# Substitutions in an antibody Fv directed at a GIY-YIG domain-containing protein

The target was a bacterial GIY-YIG domain-containing protein: MHSKRTLHHHVYVVLLDEGIAQLRSVQKLNPDRDLKKPCVYVGMTGIAPSLRFKKHKAGYKSSRYVRTYGIRLMPELYEALNPLSYDEAVIAEQGLARKLRSEGYTVVGGH

The starting Fv, numbered sequentially along each chain, was: VH: QVQLVQSGAEVKKPGASVKVSCKAFGYTFTSYDMHWVRQAPGQGLEWVGWISHSNSLTNYAQKFQGRVTMTRDTSISTAYMELSRLRSDDTAVYYCARWTGSLGIFDIWGQGTMVTVSS VL: DIQMTQSPSSVSASVGDRVTIACRASESIIVFLNWYQQRPGKAPQLLIYAARKLRSGVPSRFSGSGSGTDFTLTINSLQPEDFATYYCQQFLKTPLTFGGGTKLEIK

Predicted starting complex, target first:
């Protein structure tokens, strides 16, 4: 019943090239986007965010958004939240994506 | 050095409006969102809403919807909060506070503006 | 809306005491929680962010703990300047919400 809750999981945010905002699907997901704020991808991972970002860019179980548009991690938006348990990271990923979108970021990922 | 300076105290009658200003010094005004928080005498803190640093996107607490308007004038680094149809329970100190990114830090607060609503 | 419940509403303590203040969220906020100190007549000031991270310049006698719904602010060895009101605040969802406050008074 009880599981060992280990804090090995991370939420992270990737800066995306602004060209992603030209996609209609991204615009529909972000109706309140502020064109002067960054475009970002929000995710979670059981490994270091830097390694996960490298795996995205290499195409290993990657997000098409990060592979095509990913520039760098933005640790200022997530580092203080980590580390988390798996269950906490699932909730935090969704919460962080929703929060950034409400602040005018163009957001993909985060479920 | 980095600071927020608010307009002076206001005394208003029920039904009037008040507009509180918040002038920023010592930082790039357009890089940080501005929030407004109030505190009735002897009471706790209550979030009123916020305005985006880069456009006029706003979000207001439900109880203020339709009565509050937040604006900014970037040419003079000043944010404003206007509250209309005032009533006695709007009597409070109103603070502006700078928001430091998505991690939810109110790191710089104005000195507060007392708004008294009495007949 | 996420309700934040603080307890106790006030506490009397002496210099040198250890005090704990509790904060409970109506739903999980993971670690999206801040603690503020407000001295009489002053604006609030940030003490702790992300549940457990100490703001630069805050004395180490302050600490925060918890995740999910239950959080604690602890002050070890109270000093005269610590007599103030303390607020927790969630930042996971708008509207941003504060606990009702805990007034720490000298005994």
């Amino acid at each position: 019943m009880h599981s060992k809750r280990t804090l090995h999981h991370h939420v992270y945010v990737v800066l995306l090239d602004e060209g992603i905002a030209q996609l209609r699907s991204v615009q529909k997901l972000n109706p309140d986007r502020d064109l002067k704020k960054p475009c970002v991808y929000v995710g979670m991972t059981g490994i270091a965010p830097s390694l996960r970002f490298k795996k995205h860019k290499a195409g290993y179980k990657s997000s098409r958004y990060v592979r095509t548009y990913g520039i760098r991690l933005m640790p200022e938006l997530y580092e203080a939240l980590n580390p988390l348990s798996y269950d906490e990271a699932v909730i935090a990923e969704q919460g962080l994506a929703r929060k950034l979108r409400s602040e005018g970021y163009t957001v993909v990922g985060g479920h | 050095q980095v600071q927020l300076v608010q307009s002076g105290a206001e005394v208003k009658k029920p039904g009037a409006s008040v507009k509180v200003s918040c002038k920023a010094f010592g930082y790039t005004f357009t890089s940080y969102d501005m929030h407004w928080v109030r505190q009735a005498p002897g009471q706790g803190l209550e979030w009123v809403g916020w305005i985006s640093h880069s456009n006029s996107l706003t979000n207001y607490a439900q109880k203020f919807q339709g009565r509050v308007t937040m604006t900014r004038d970037t040419s003079i680094s000043t944010a404003y909060m206007e509250l209309s149809r005032l009533r006695s329970d709007d009597t409070a100190v109103y603070y502006c506070a700078r928001w430091t990114g998505s991690l939810g830090i109110f790191d710089i607060w104005g000195q507060g503006t007392m708004v008294t609503v009495s007949s | 809306d996420i309700q934040m419940t603080q307890s106790p509403s006030s506490v009397s303590a002496s210099v040198g005491d250890r005090v704990t203040i509790a904060c409970r969220a109506s739903e999980s906020i993971i670690v999206f929680l801040n603690w503020y100190q407000q001295r009489p007549g002053k604006a609030p000031q940030l003490l702790i962010y992300a549940a457990r991270k100490l703001r630069s310049g805050v004395p180490s006698r302050f600490s925060g703990s918890g995740s999910g719904t239950d959080f604690t602010l602890t002050i070890n060895s109270l000093q005269p300047e610590d007599f103030a009101t303390y607020y927790c605040q969630q930042f996971l969802k708008t509207p941003l919400t504060f606990g009702g406050g805990t007034k720490l008074e000298i005994k």

All structures and changes in binding were computational predictions rather than measurements.

(1) The first mutant combined light valine 31 to isoleucine, in CDR-L1, with light tyrosine 49 to lysine, in the framework, and seemed binding-neutral in the predictions. Isoleucine lay against target Leu81 as valine had, whereas lysine only grazed target Ala80, on which the tyrosine had rested. Elsewhere, contacts with target Glu88 and Ala92 were lost, with no evident net cost. The starting design remained the reference.

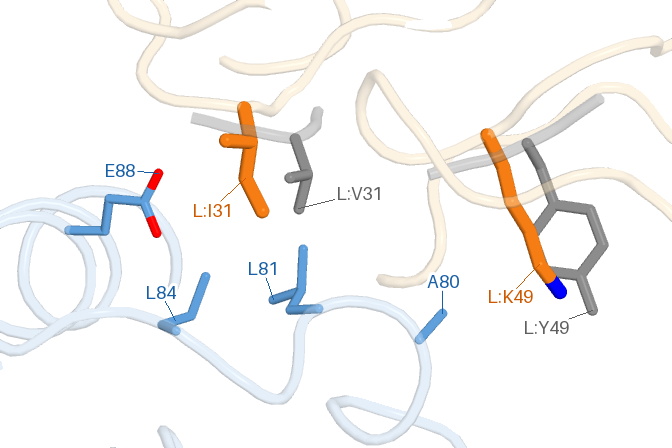
Light valine 31 to isoleucine and tyrosine 49 to lysine, with old side chains in gray, new ones in orange, and target Ala80, Leu81, Leu84 and Glu88 in blue. Only one of the repeated predictions is pictured each time, with dashes for its possible hydrogen bonds; the text goes by what most predictions agree on, which may be fewer bonds.

(2) With light lysine 53 to arginine, in CDR-L2, and light phenylalanine 91 to histidine, in CDR-L3, the Fv was predicted to bind more avidly. Lysine had leaned on target Ala80, while arginine, with its broad hydrogen-donating tip, bonded to the backbone of target Asn82. Histidine kept the phenylalanine's contact with target Lys99, and light Phe32 shifted from target Ala92 to Leu96. Neither substitution could be credited alone, and both entered the reference.

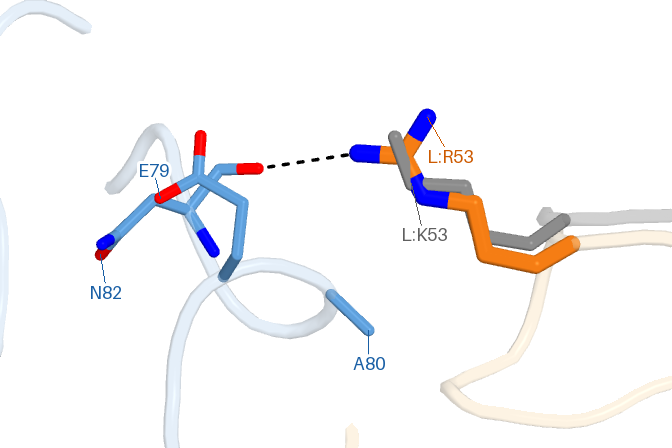
Light lysine 53 to arginine, with target Glu79, Ala80 and Asn82.

(3) Light histidine 91 to tyrosine rendered the modelled Fv far less sticky toward the target. Both rings lay against target Lys99, so the contacts did not explain the loss. Tyrosine is longer than either histidine or phenylalanine, and its hydroxyl may have been hard to accommodate. Histidine was retained.

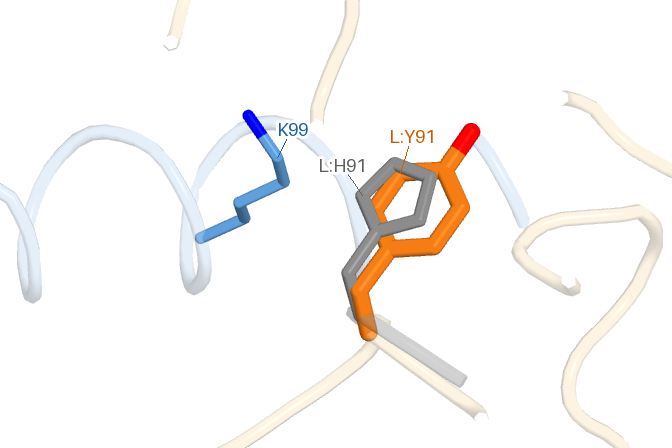
Light histidine 91 to tyrosine, beside target Lys99.

(4) Changing heavy aspartate 33 to isoleucine, in CDR-H1, made the predicted grip much looser. Aspartate had formed a salt bridge with target Lys37, and the mutant could not be placed reliably on the target. A branched hydrocarbon cannot pair with lysine's charge and probably suited this polar site poorly. The reference was unchanged.

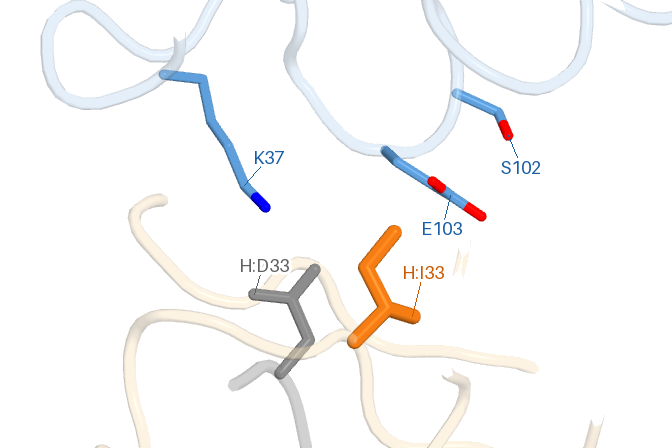
Heavy aspartate 33 to isoleucine, with target Lys37, Ser102 and Glu103.

(5) Heavy serine 52 to aspartate, in CDR-H2, appeared to hurt computed binding severely. The serine had made a hydrogen bond to target Asp34. No dependable structure emerged for the mutant, but exchanging a hydroxyl for a carboxylate beside another carboxylate plausibly turned attraction into repulsion. Serine was kept.

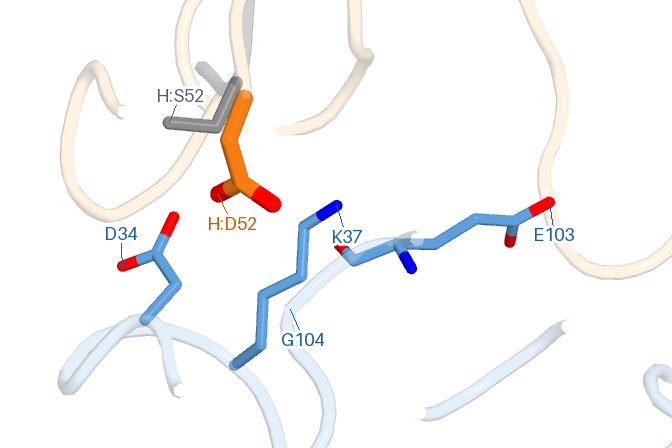
Heavy serine 52 to aspartate, superimposed on the reference pose, with target Asp34, Lys37 and Glu103.

(6) With heavy glycine 104 to aspartate, in CDR-H3, the Fv was expected to bind far less avidly. Glycine had only brushed target Lys99, and the mutant's binding arrangement was uncertain. Although aspartate could in principle pair with that lysine, the loop may have needed glycine's small size or backbone freedom. The substitution was dropped.

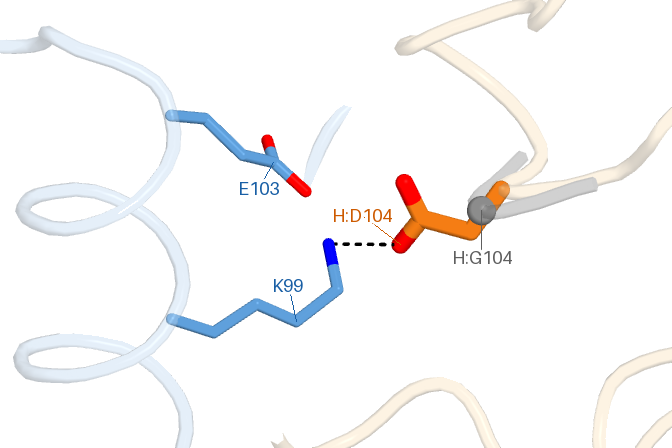
Heavy glycine 104 to aspartate, near target Lys99 and Glu103.

(7) Heavy aspartate 33 to serine left the Fv less sticky in the predictions. The salt bridge to target Lys37 gave way to a hydrogen bond with target Glu103. The backbone of heavy Ser31 picked up the lysine, but heavy Ser52 and Ser54 lost their bonds to target Asp34. A small polar residue thus seemed more tolerable here than isoleucine without making up for the charge, and aspartate stayed.

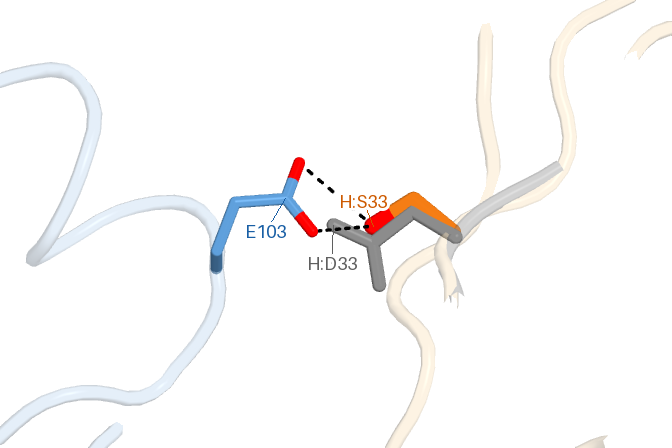
Heavy aspartate 33 to serine, beside target Glu103, with the reference Fv superimposed on the mutant pose.

(8) The mutant carrying light arginine 52 to tryptophan, in CDR-L2, had a much looser computed grip than the reference. Arginine had skimmed the target from Ala80 to Pro83, and no trustworthy placement was obtained with tryptophan. The rigid indole may not have fitted where a flexible side chain could bend away. Arginine was retained.

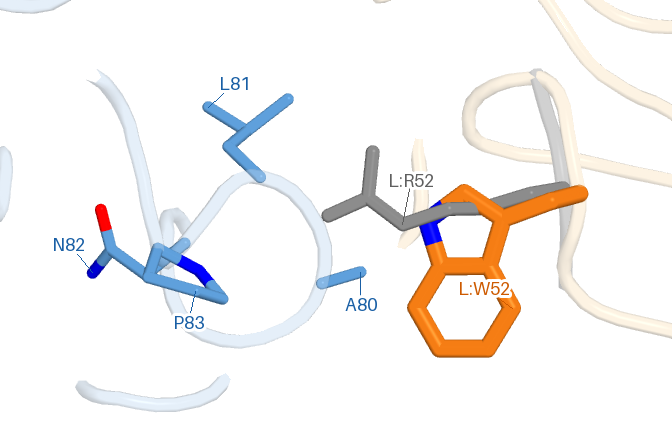
Light arginine 52 to tryptophan, superimposed on the reference pose, with target Ala80, Leu81, Asn82 and Pro83.

(9) Light isoleucine 30 to valine, in CDR-L1, seemed to help predicted binding. Valine preserved the contacts with target Ile91 and Ala92 and added one with target Glu88, while light Phe32 regained target Ala92. Trimming a carbon from the branched side chain perhaps let the loop settle more closely against this helix. This mutant became the reference.

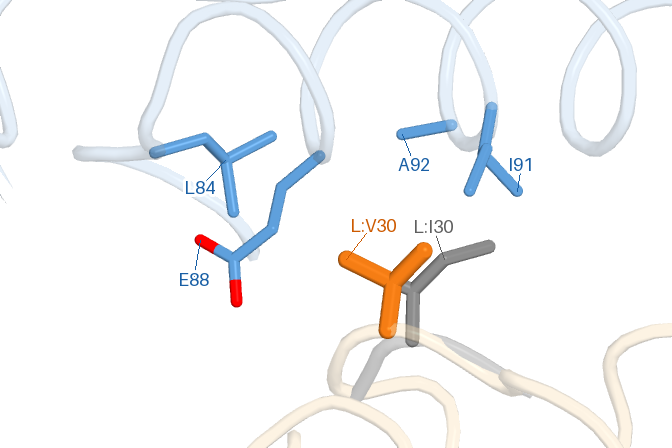
Light isoleucine 30 to valine, with target Leu84, Glu88, Ile91 and Ala92.

(10) With heavy serine 54 to leucine, in CDR-H2, the modelled Fv bound less avidly. Serine had hydrogen-bonded to target Asp34 and rested against target Lys36, whereas leucine merely lay against the aspartate. Covering a carboxylate with hydrocarbon while removing a bonding partner was the likely cost. The substitution was not carried forward.

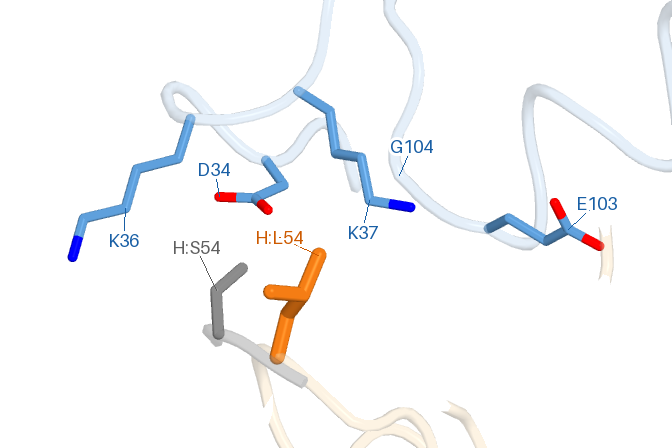
Heavy serine 54 to leucine, with target Asp34, Lys36 and Lys37.

(11) Together, heavy asparagine 55 to aspartate, in CDR-H2, and heavy tryptophan 99 to aspartate, in CDR-H3, were predicted to render the Fv far less sticky. In the reference, the asparagine had no consistent target partner, but the tryptophan donated a hydrogen bond to target Glu103. The mutant complex could not be modelled with confidence. Replacing a large donor with an acid near that glutamate was a plausible cause, though the substitutions were not separated. Neither was kept.

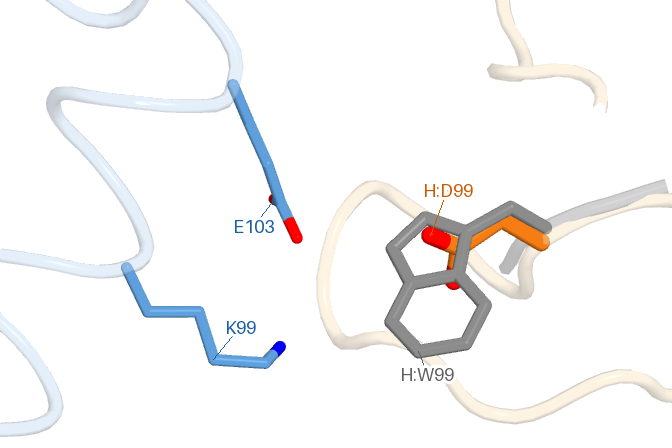
Heavy tryptophan 99 to aspartate, superimposed on the reference pose, with target Lys99 and Glu103.

(12) Changing heavy glycine 101 to serine, in CDR-H3, tightened the predicted grip. Glycine had made only glancing contact with target Lys99 and Glu103, while serine formed a hydrogen bond to the glutamate. Its hydroxyl probably supplied a further partner for the carboxylate at little cost in space. The reference now included heavy Ser101.

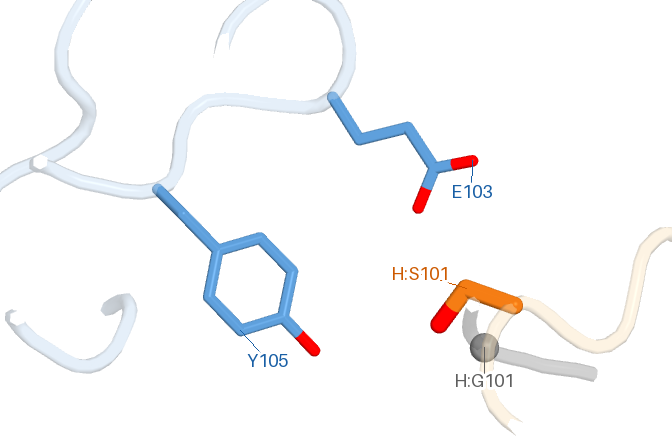
Heavy glycine 101 to serine, with target Glu103 and Tyr105.

(13) Light arginine 52 to histidine appeared neutral for computed binding. In the current reference, arginine hydrogen-bonded to the backbone of target Asn82, whereas histidine found no lasting partner. New contacts, of heavy Asn55 with target Asp34 and light Arg53 with target Ala80, may have compensated. Since arginine seemed replaceable, the tryptophan mutant had more likely suffered from bulk than from arginine's absence. The reference stood.

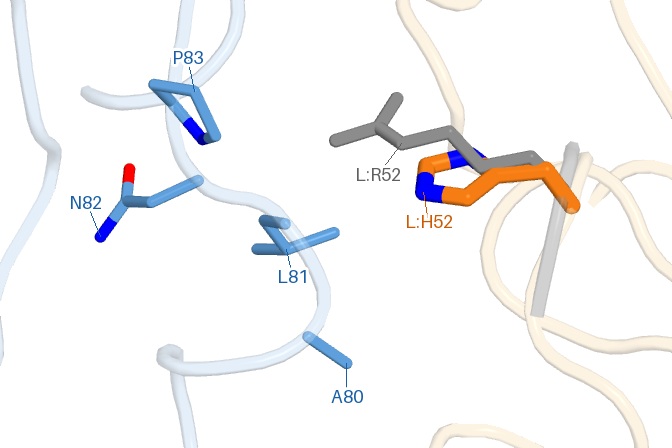
Light arginine 52 to histidine, with target Ala80, Leu81, Asn82 and Pro83.

(14) With light leucine 92 to phenylalanine, in CDR-L3, more avid binding was predicted. Leucine had rested on target Gly95. Phenylalanine kept that contact, reached target Ile91 and added a backbone hydrogen bond with target Arg98. Glycine leaves a shallow opening on a helix surface, which a flat ring probably covered more fully. The substitution joined the reference.

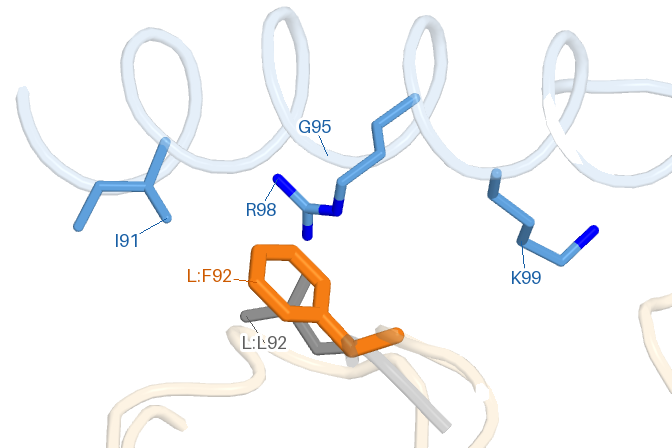
Light leucine 92 to phenylalanine, with target Ile91, Gly95, Arg98 and Lys99.

(15) The mutant combining heavy serine 101 to leucine, in CDR-H3, with light phenylalanine 32 to threonine, in CDR-L1, had a far looser modelled grip. Leucine traded the hydrogen bond to target Glu103 for packing against target Leu77 and Tyr105. Phenylalanine had spanned target Leu81, Ala92, Leu96 and Lys99, whereas threonine scarcely reached the first of these. Heavy Ser52 also lost its bond to target Asp34. Either substitution, or both, could have been responsible, and neither was adopted.

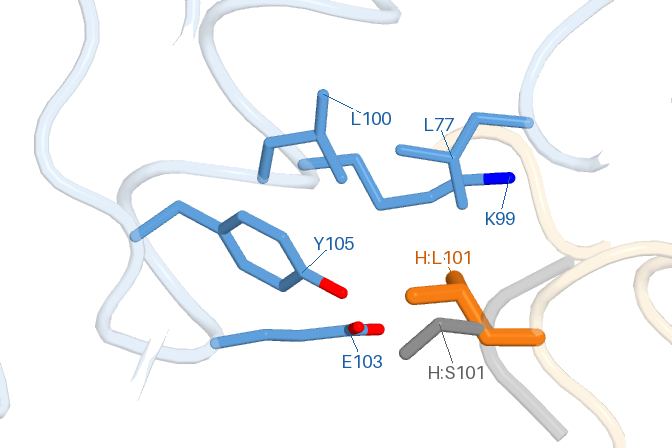
Heavy serine 101 to leucine, with target Leu77, Glu103 and Tyr105.

The best design overall was mutant 14, which carried heavy Ser101 and light Val30, Arg53, His91 and Phe92. It was predicted to bind far better than the starting Fv, and its interface was modelled with confidence.

Its sequence was: VH: QVQLVQSGAEVKKPGASVKVSCKAFGYTFTSYDMHWVRQAPGQGLEWVGWISHSNSLTNYAQKFQGRVTMTRDTSISTAYMELSRLRSDDTAVYYCARWTSSLGIFDIWGQGTMVTVSS VL: DIQMTQSPSSVSASVGDRVTIACRASESIVVFLNWYQQRPGKAPQLLIYAARRLRSGVPSRFSGSGSGTDFTLTINSLQPEDFATYYCQQHFKTPLTFGGGTKLEIK

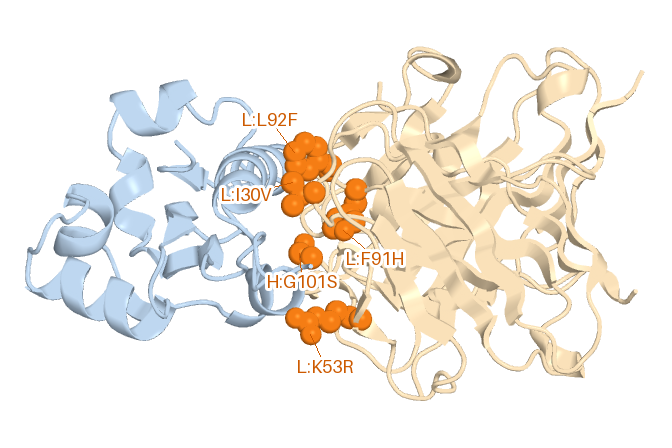
The final complex, with the target in pale blue, the Fv in pale orange and side chains that differ from the start as orange spheres.

On the heavy chain, the predictions favored polar partners for the target's charged residues. These were an acid at position 33 for target Lys37, small hydroxyls at 52 and 54 for target Asp34, and hydrogen-bond donors at 99 and 101 for target Glu103. On the light chain, they favored close hydrophobic coverage of the target's helical surface, with compact valine at 30 and an aromatic ring at 92. Light Phe32, light Arg53 facing the target backbone, and light His91 against target Lys99 also belonged to the favored interface, although, like heavy Trp99, they drew most or all of their support from paired substitutions. The predictions argued against hydrocarbon side chains at heavy 33 and 54, and against aspartate at heavy 52, 104 and probably 99. They likewise disfavored tryptophan at light 52 and tyrosine at light 91, where room for a larger side chain seemed limited.